Designing a nanobody against a VPS28 C-terminal domain-containing protein

The target is a VPS28 C-terminal domain-containing protein from Enterobacterales.

Target sequence: MTGWHLKLWRKSMLWKRERAATELGVSLRTYKSYENAKEVKRAVGLATVTLSLISMMPTLKTEQVSRERLVQLLGEMTESVNTEG

Starting nanobody, numbered sequentially along the chain: QVQLVESGGGLVQAGGSLRLSCAASGFIVEDYDMGWYRQAPGKQRELVAAIYPFNFKNYGDSVKGRFTISRGNAKNTVYLQMNSLSVEDTAVYYCARDKTRRLGLYFDPDSLYWGQGTQVTVSS

A model of the two together, with the target as the first chain:
């Protein structure tokens, strides 16, 4: 995962950098360095999937969601952190 | 093939409302992440609202509480209801779909299908 991909994820979450830093548990200075890096640690990439899921949990709890569609959702979200591609 | 056609733009007074429509063909809107972008004069195109499968929705801070994204699955259309409009909302509004079925709150501007846009002008 590159710093540029991290920036796109944050913008897609519609978050400011301050919120992304808070959600990742790092300082704003550290978060800005992540977005400017050529590559970020795998742990940061995995954290973005977790944060996306956390943001979706209230909706998933209240919507009627088939097992098949939930598996499709989880499969596509975890594909975004596949570093072998 | 994949087409997105925006409509419903126009001139409106500040405090007014508009409903934008994005009629889709070549795919089922329920199956894809969909977003509304806007581009004000001299500014970069920005995501303002997104809708994901299962009606999960995200909004930019400047539009939260005023804009509502929704799907009309029977008409294969995505809507943007815009209330309490201000001059700062003046822009060309674009509907977008990810070229792949990306579910993860991730839009890559270089990997989207775009509509042609609809102009929204808010007068004071």
């Amino acid at each position: 995962m590159t710093g540029w991909h991290l920036k796109l994820w944050r913008k897609s979450m519609l978050w400011k950098r301050e919120r992304a830093a808070t959600e990742l548990g790092v300082s704003l200075r550290t978060y800005k360095s992540y977005e400017n890096a050529k590559e970020v640690k795998r742990a940061v990439g995995l954290a973005t999937v977790t944060l996306s899921l956390i943001s979706m949990m209230p909706t998933l709890k209240t919507e009627q969601v088939s097992r098949e569609r939930l598996v499709q959702l989880l499969g596509e979200m975890t594909e975004s952190v596949n570093t072998e591609g | 093939q994949v087409q997105l056609v925006e409509s419903g733009g126009g001139l409106v007074q500040a405090g007014g409302s508009l409903r934008l429509s994005c009629a889709a063909s070549g795919f089922i809107v329920e199956d894809y992440d969909m977003g509304w972008y806007r581009q004000a004069p001299g500014k970069q195109r920005e995501l303002v609202a997104a809708i994901y499968p299962f009606n999960f929705k995200n909004y930019g801070d400047s539009v939260k509480g005023r804009f509502t994204i929704s799907r009309g699955n029977a008409k294969n259309t995505v809507y943007l209801q815009m209330n309490s409009l201000s001059v700062e909302d003046t822009a060309v509004y674009y509907c977008a779909r990810d070229k792949t079925r990306r579910l993860g709150l991730y839009f890559d501007p270089d990997s989207l299908y775009w509509g042609q846009g609809t102009q929204v002008t808010v007068s004071s």

All structures and binding effects here are computed predictions, not laboratory measurements.

1. What does P53V+F56Y do in the binder's CDR2 loop? Prediction: The modelled interface improves, and this design becomes the incumbent, the best so far and the base for further mutations. Val53 only grazes target Arg69, as proline did. Tyr56 keeps phenylalanine's packing against target Ser55, Met56 and Thr59, adding a hydroxyl that may suit this partly polar patch. Neither mutation can be credited alone.

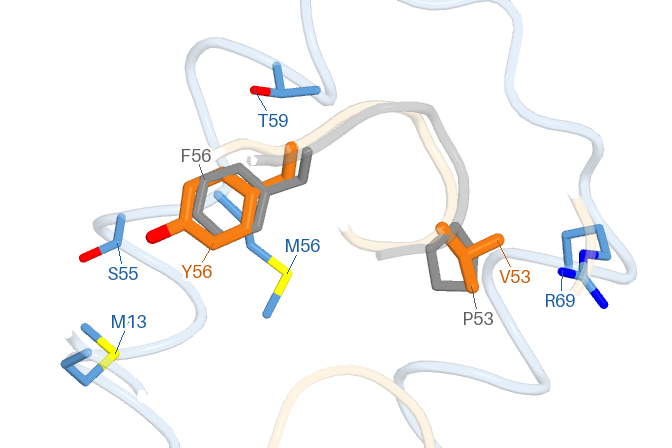
P53V+F56Y near target Ser55, Met56, Thr59 and Arg69, with old side chains gray, new ones orange and target residues blue. Throughout, dashed lines are the polar contacts of just the one model drawn; the text follows the consensus of the predictions, so the two can differ.

2. What follows from Y56P at the same CDR2 site? Prediction: Computed binding goes down sharply. The binder's Tyr56 rested against target Ser55, Met56 and Thr59, whereas the proline variant cannot be placed reliably. Proline removes the aromatic ring and restricts the backbone, and either effect could be responsible.

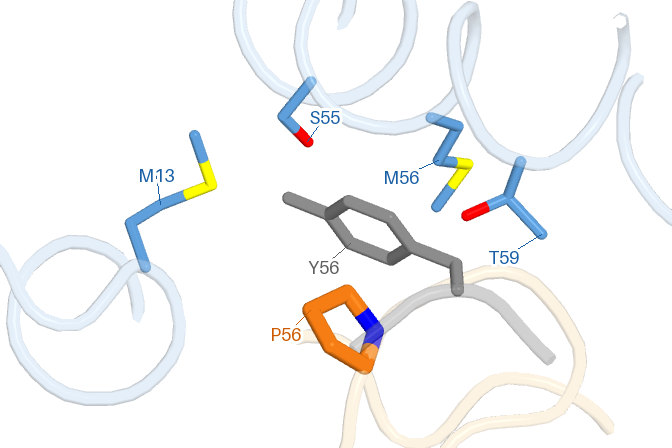
Y56P beside target Met13, Ser55, Met56 and Thr59.

3. How does N58Y, further along CDR2, fare? Prediction: It scores far below the incumbent. The binder's Asn58 lightly touches target Ser12, Met13 and Leu14, and with tyrosine no dependable complex emerges. There may be too little room here for a large ring.

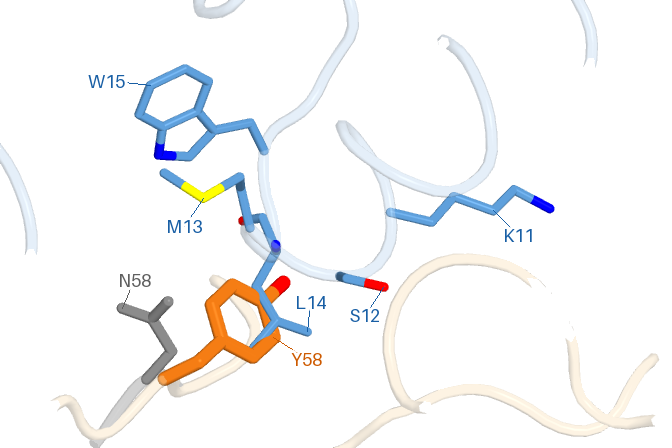
N58Y laid onto the earlier design's pose, with target residues Lys11 to Trp15.

4. What happens when V53Q+F54Q puts two glutamines in CDR2? Prediction: The modelled interface deteriorates. Binder position 53 still just brushes target Arg69. Phe54 lay against target Leu60, Val65, Arg69 and Leu73, but Gln54 keeps only Leu60 and Val65. A polar amide probably covers this largely hydrophobic surface less well, although the step does not separate the mutations.

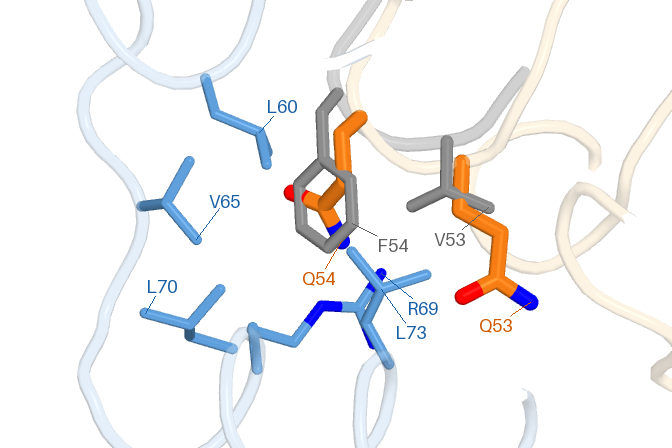
V53Q+F54Q with target Leu60, Val65, Arg69 and Leu73.

5. What comes of trading a ring for a branched side chain with Y56L? Prediction: Computed binding goes down. The binder's Leu56 holds on to target Met56 and Thr59 but loses tyrosine's contact with Ser55. Hydrophobicity alone seems insufficient, and the reach of a flat ring may matter.

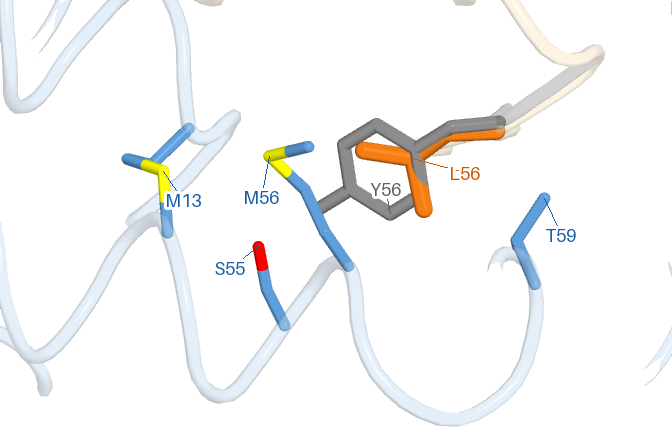
Y56L next to target Ser55, Met56 and Thr59.

6. How does the binder respond to E30D+N55L, in CDR1 and CDR2? Prediction: Predicted binding is greatly reduced. In the incumbent, Glu30 skims target Arg69, and Asn55 skims target Thr59 and Glu63. The variant, with a shorter acid and a nonpolar leucine, has no trustworthy placement. Such light contacts do not explain so large a loss.

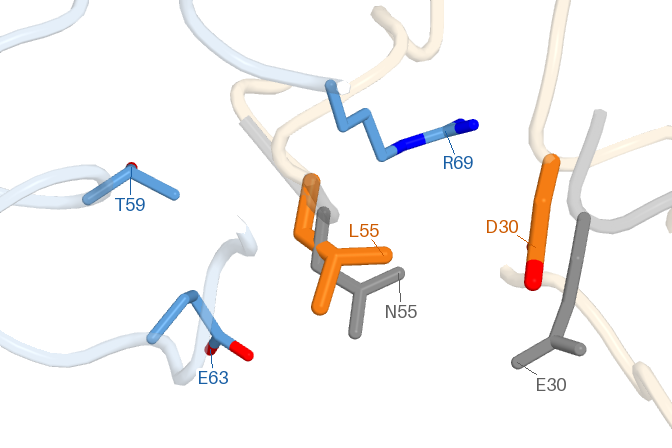
E30D+N55L with target Thr59, Glu63 and Arg69.

7. What is the effect of Y106Q in the binder's CDR3 loop? Prediction: The mutation is predicted to be harmful. Tyr106 leans on target Leu8 and Trp9, while glutamine keeps only Trp9. Binder Leu105 gains a backbone hydrogen bond to target Ser12, but this apparently cannot offset poorer coverage of the hydrophobic helix face.

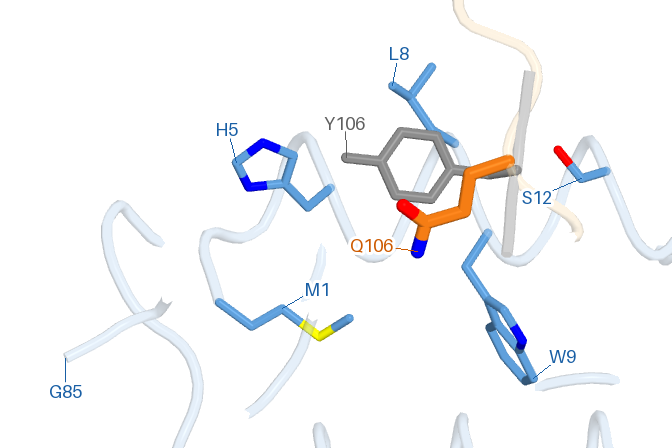
Y106Q near target His5, Leu8, Trp9 and Ser12.

8. Where does R101H, also in CDR3, leave the design? Prediction: Predicted binding is essentially unchanged, and the incumbent stays. Like the arginine it replaces, the binder's His101 makes only glancing contact with target Gln72 and Glu76. This suggests that arginine's length and positive charge contribute little here.

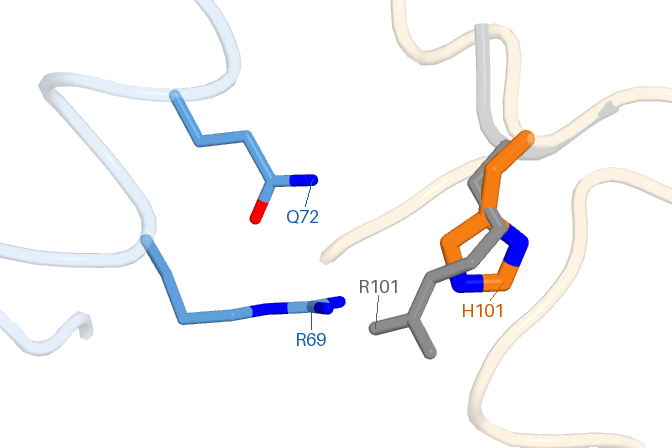
R101H beside target Arg69 and Gln72.

9. What does F54K+G104Y do across CDR2 and CDR3? Prediction: Computed binding drops steeply, with no reliable arrangement of the complex. Lysine puts a charge where binder Phe54 met target Leu60, Val65, Arg69 and Leu73. Tyrosine adds bulk where binder Gly104 grazed target Ser52, Met56, Leu73 and Met77. Lost hydrophobic packing, crowding or both could be the cause.

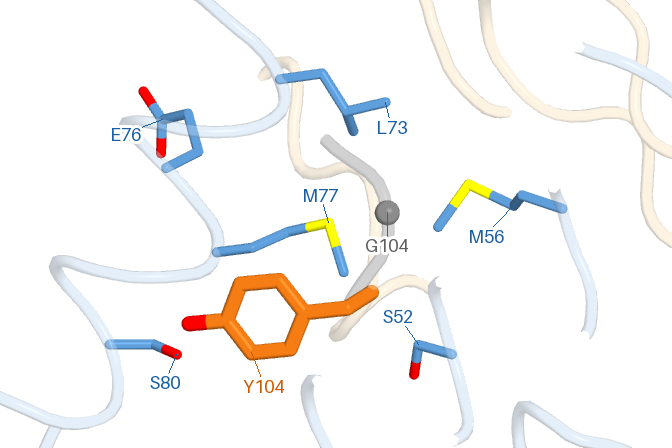
G104Y laid onto the earlier design's pose, among target Ser52, Met56, Leu73, Glu76 and Met77.

10. How does a tryptophan in CDR3, R101W, compare? Prediction: It scores below the incumbent. The binder's Trp101 settles against target Gln72, whereas arginine only brushed Gln72 and Glu76. The contacts do not account for the decline, but they show that closer packing need not mean a better design.

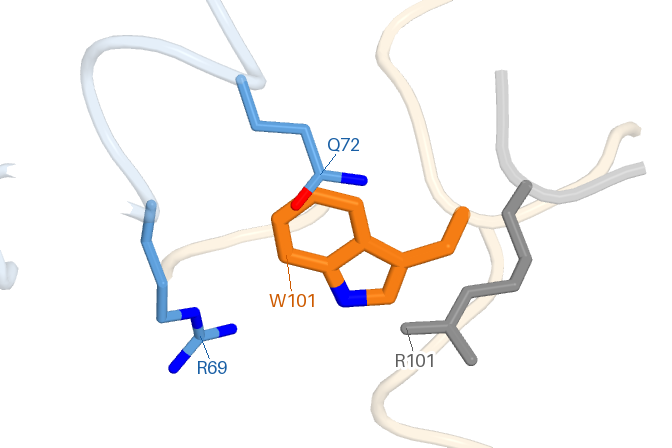
R101W with target Arg69 and Gln72.

11. What results from N55D+D108A, which adds an acid to CDR2 and removes one from CDR3? Prediction: The pair is predicted to be very harmful, and the binder's position becomes uncertain. Asn55 lay at the fringe of target Thr59 and Glu63, so aspartate might be repelled by that glutamate. Alanine also trims binder Asp108, which rested on target Leu8. Either could matter.

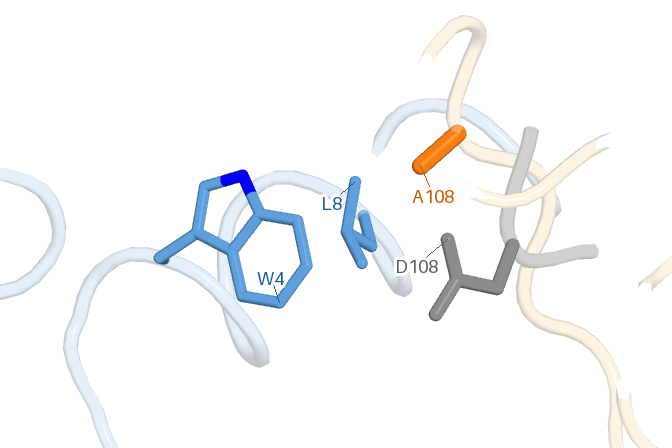
D108A near target Trp4 and Leu8.

12. How does N58S+D108P fare in the same two loops? Prediction: It scores far below the incumbent and yields no convincing complex. Serine shortens binder Asn58, which skimmed target Ser12, Met13 and Leu14. Proline replaces the aspartate lying against target Leu8 and may distort CDR3, but the separate effects are unknown.

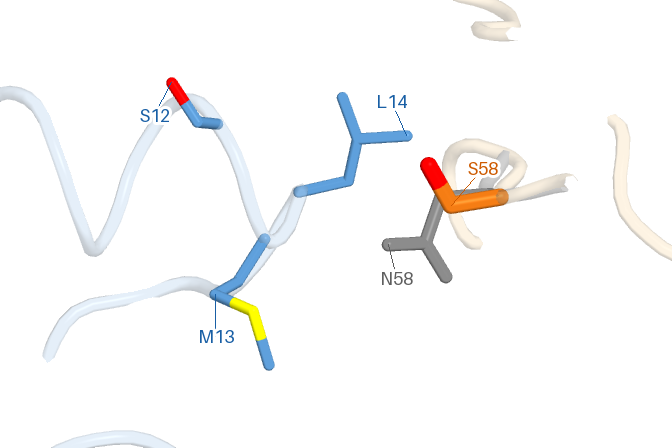
N58S beside target Ser12, Met13 and Leu14.

13. What does a positive charge in CDR2, N55K, bring? Prediction: Computed binding stays about level, and the mutation is not kept. Binder Asn55 hardly reached target Thr59 and Glu63, while lysine lies against Glu63 and forms a salt bridge. The cost of shedding water and ordering a flexible side chain may cancel the attraction.

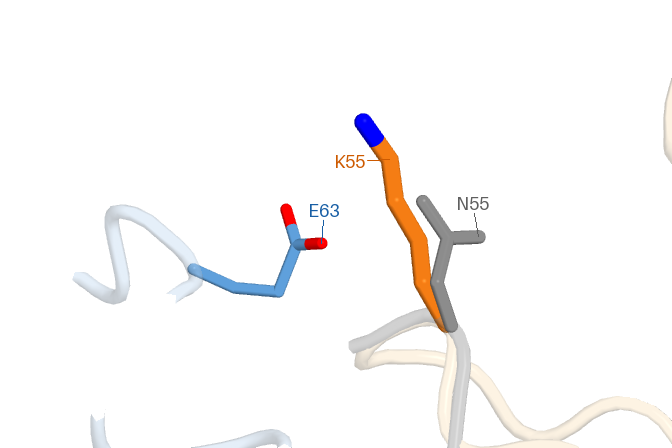
N55K with target Glu63.

14. What happens when Y56K+Y106V replaces two binder tyrosines? Prediction: Predicted binding is much reduced, and the variant cannot be positioned with confidence. Tyr56 covered target Ser55, Met56 and Thr59, and Tyr106 covered target Leu8 and Trp9. Steps 2 and 5 make loss of the ring at 56 a plausible cause, though this step cannot clear the valine.

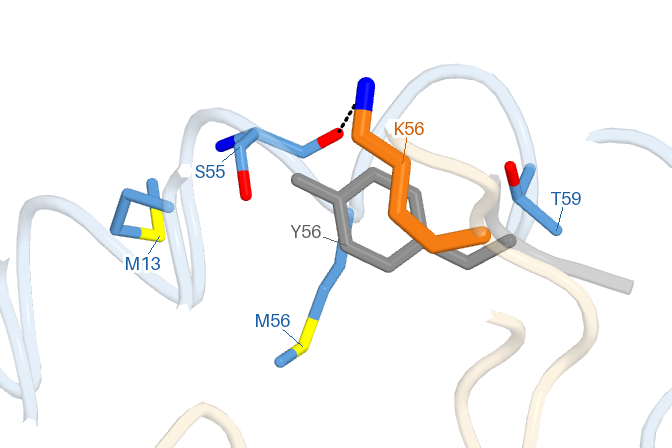
Y56K near target Met13, Ser55, Met56 and Thr59.

15. What is the effect of N55F+D108S in CDR2 and CDR3? Prediction: Computed binding falls a long way, leaving no dependable contacts to inspect. A bulky ring replaces binder Asn55 at the edge of target Thr59 and Glu63, and serine replaces binder Asp108 against target Leu8. Steps 11 and 12 also removed Asp108, which suggests that it matters, but none of these isolates it.

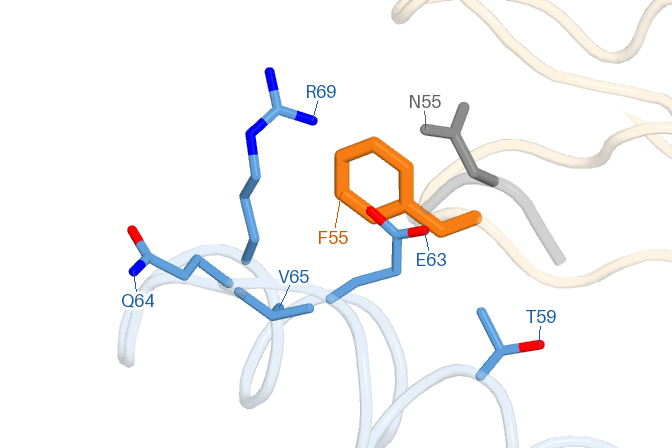
N55F with target Thr59, Glu63, Val65 and Arg69.

16. How does Y106V+S111D, within CDR3, compare? Prediction: It scores above the incumbent and takes its place. The binder's Val106 retains tyrosine's packing on target Leu8 and Trp9, and neighbouring Leu105 picks up contact with target Met56. Binder position 111 has no lasting target contact before or after. A compact hydrophobic residue seems sufficient at 106, which points to the lysine in step 14, although the gain here could come from either mutation.

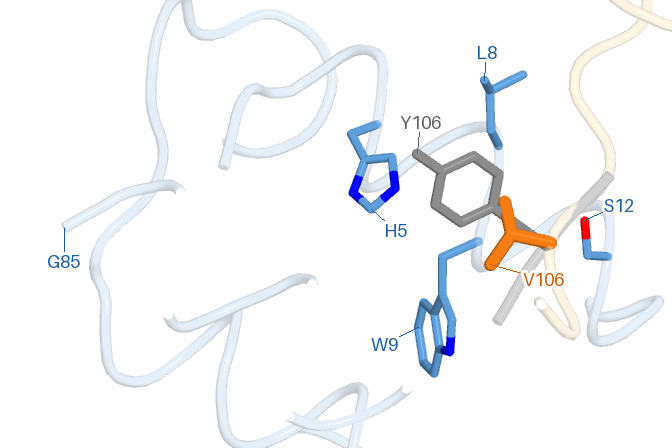
Y106V beside target His5, Leu8, Trp9 and Ser12.

17. What follows from Y56W+L105E, a larger ring in CDR2 and an acid in CDR3? Prediction: The modelled interface deteriorates severely. The binder's Trp56 keeps tyrosine's packing and its hydrogen bond to target Ser55, bonds to that residue's backbone too, and reaches target Met13 and Ser52. However, binder Leu105 nestled against target Met56, Leu73 and Met77, whereas glutamate merely grazes target Ser12. A charge at this hydrophobic site is the likelier cause, though tryptophan is not tested alone.

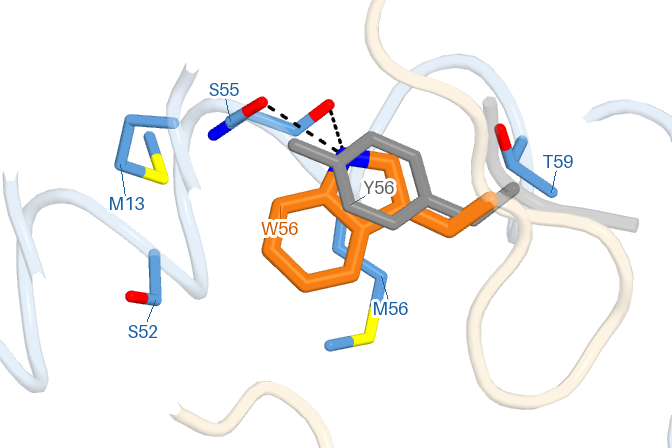
Y56W among target Met13, Ser52, Ser55, Met56 and Thr59.

18. What does removing a charge from CDR1 with D33N do? Prediction: Computed binding goes up, and this design becomes the incumbent. Neither side chain steadily touches the target. Elsewhere, binder Asn55 gains packing on target Glu63, binder Asn58 hydrogen-bonds to the backbone of target Met13, and the backbone of binder Gly104 bonds to target Glu76. The effect appears indirect, perhaps through a shift in the neighbouring loops.

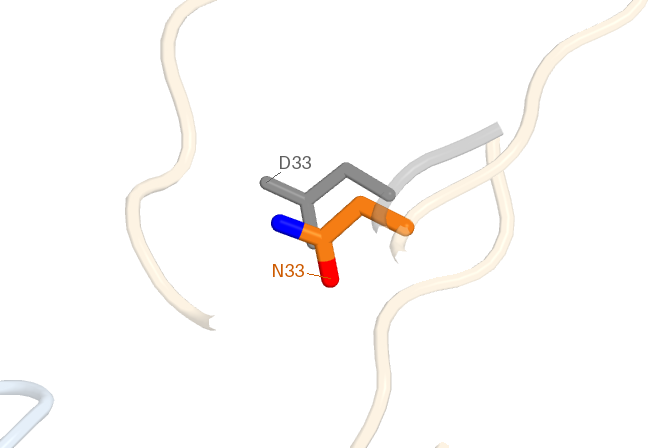
D33N, with no target residue close enough to be drawn.

The best design overall comes from step 18 and carries D33N+P53V+F56Y+Y106V+S111D. Its predicted binding is greatly improved over the start, and its interface is modelled with moderate confidence.

Final sequence: QVQLVESGGGLVQAGGSLRLSCAASGFIVEDYNMGWYRQAPGKQRELVAAIYVFNYKNYGDSVKGRFTISRGNAKNTVYLQMNSLSVEDTAVYYCARDKTRRLGLVFDPDDLYWGQGTQVTVSS

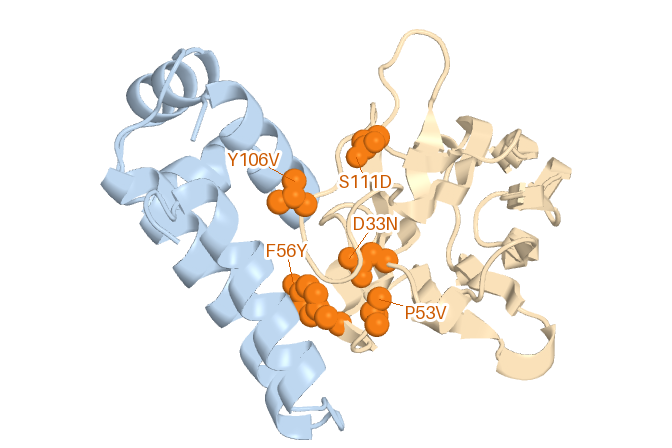
The whole final complex, with the target pale blue, the binder pale orange and side chains that differ from the start as orange spheres.

For this target, the predictions favor hydrophobic coverage of its helices by CDR2 and CDR3. In CDR2, that means binder Phe54 against target Met56, Leu60 and Leu73, and an aromatic ring at binder position 56 across target Ser55, Met56 and Thr59, where tyrosine outscores leucine and proline. In CDR3, binder Leu105 covers target Ser52 and Met56, and position 106 suits valine or tyrosine against target Leu8 and Trp9. Binder Leu103 lies along target Arg69, Gln72 and Leu73, and framework Leu47 meets target Ser12 and Leu14, though neither is varied.

Polar contacts complete the modelled interface. Binder Asn55 and Asn58 hydrogen-bond to target Glu63 and the Met13 backbone, respectively, while the backbones of binder Gly104 and Phe107 bond to target Glu76 and Ser12. Away from the contacts, asparagine is favored over aspartate at binder position 33.

On the binder, the predictions argue against tyrosine at 58, tryptophan at 101 and glutamine at 106. With less certainty, because the evidence comes from paired mutations, they also discourage polar or charged residues at 54, an acid at 105, bulk at 104 and replacing Asp108. An extra contact at the rim, even a salt bridge, does not by itself raise predicted binding.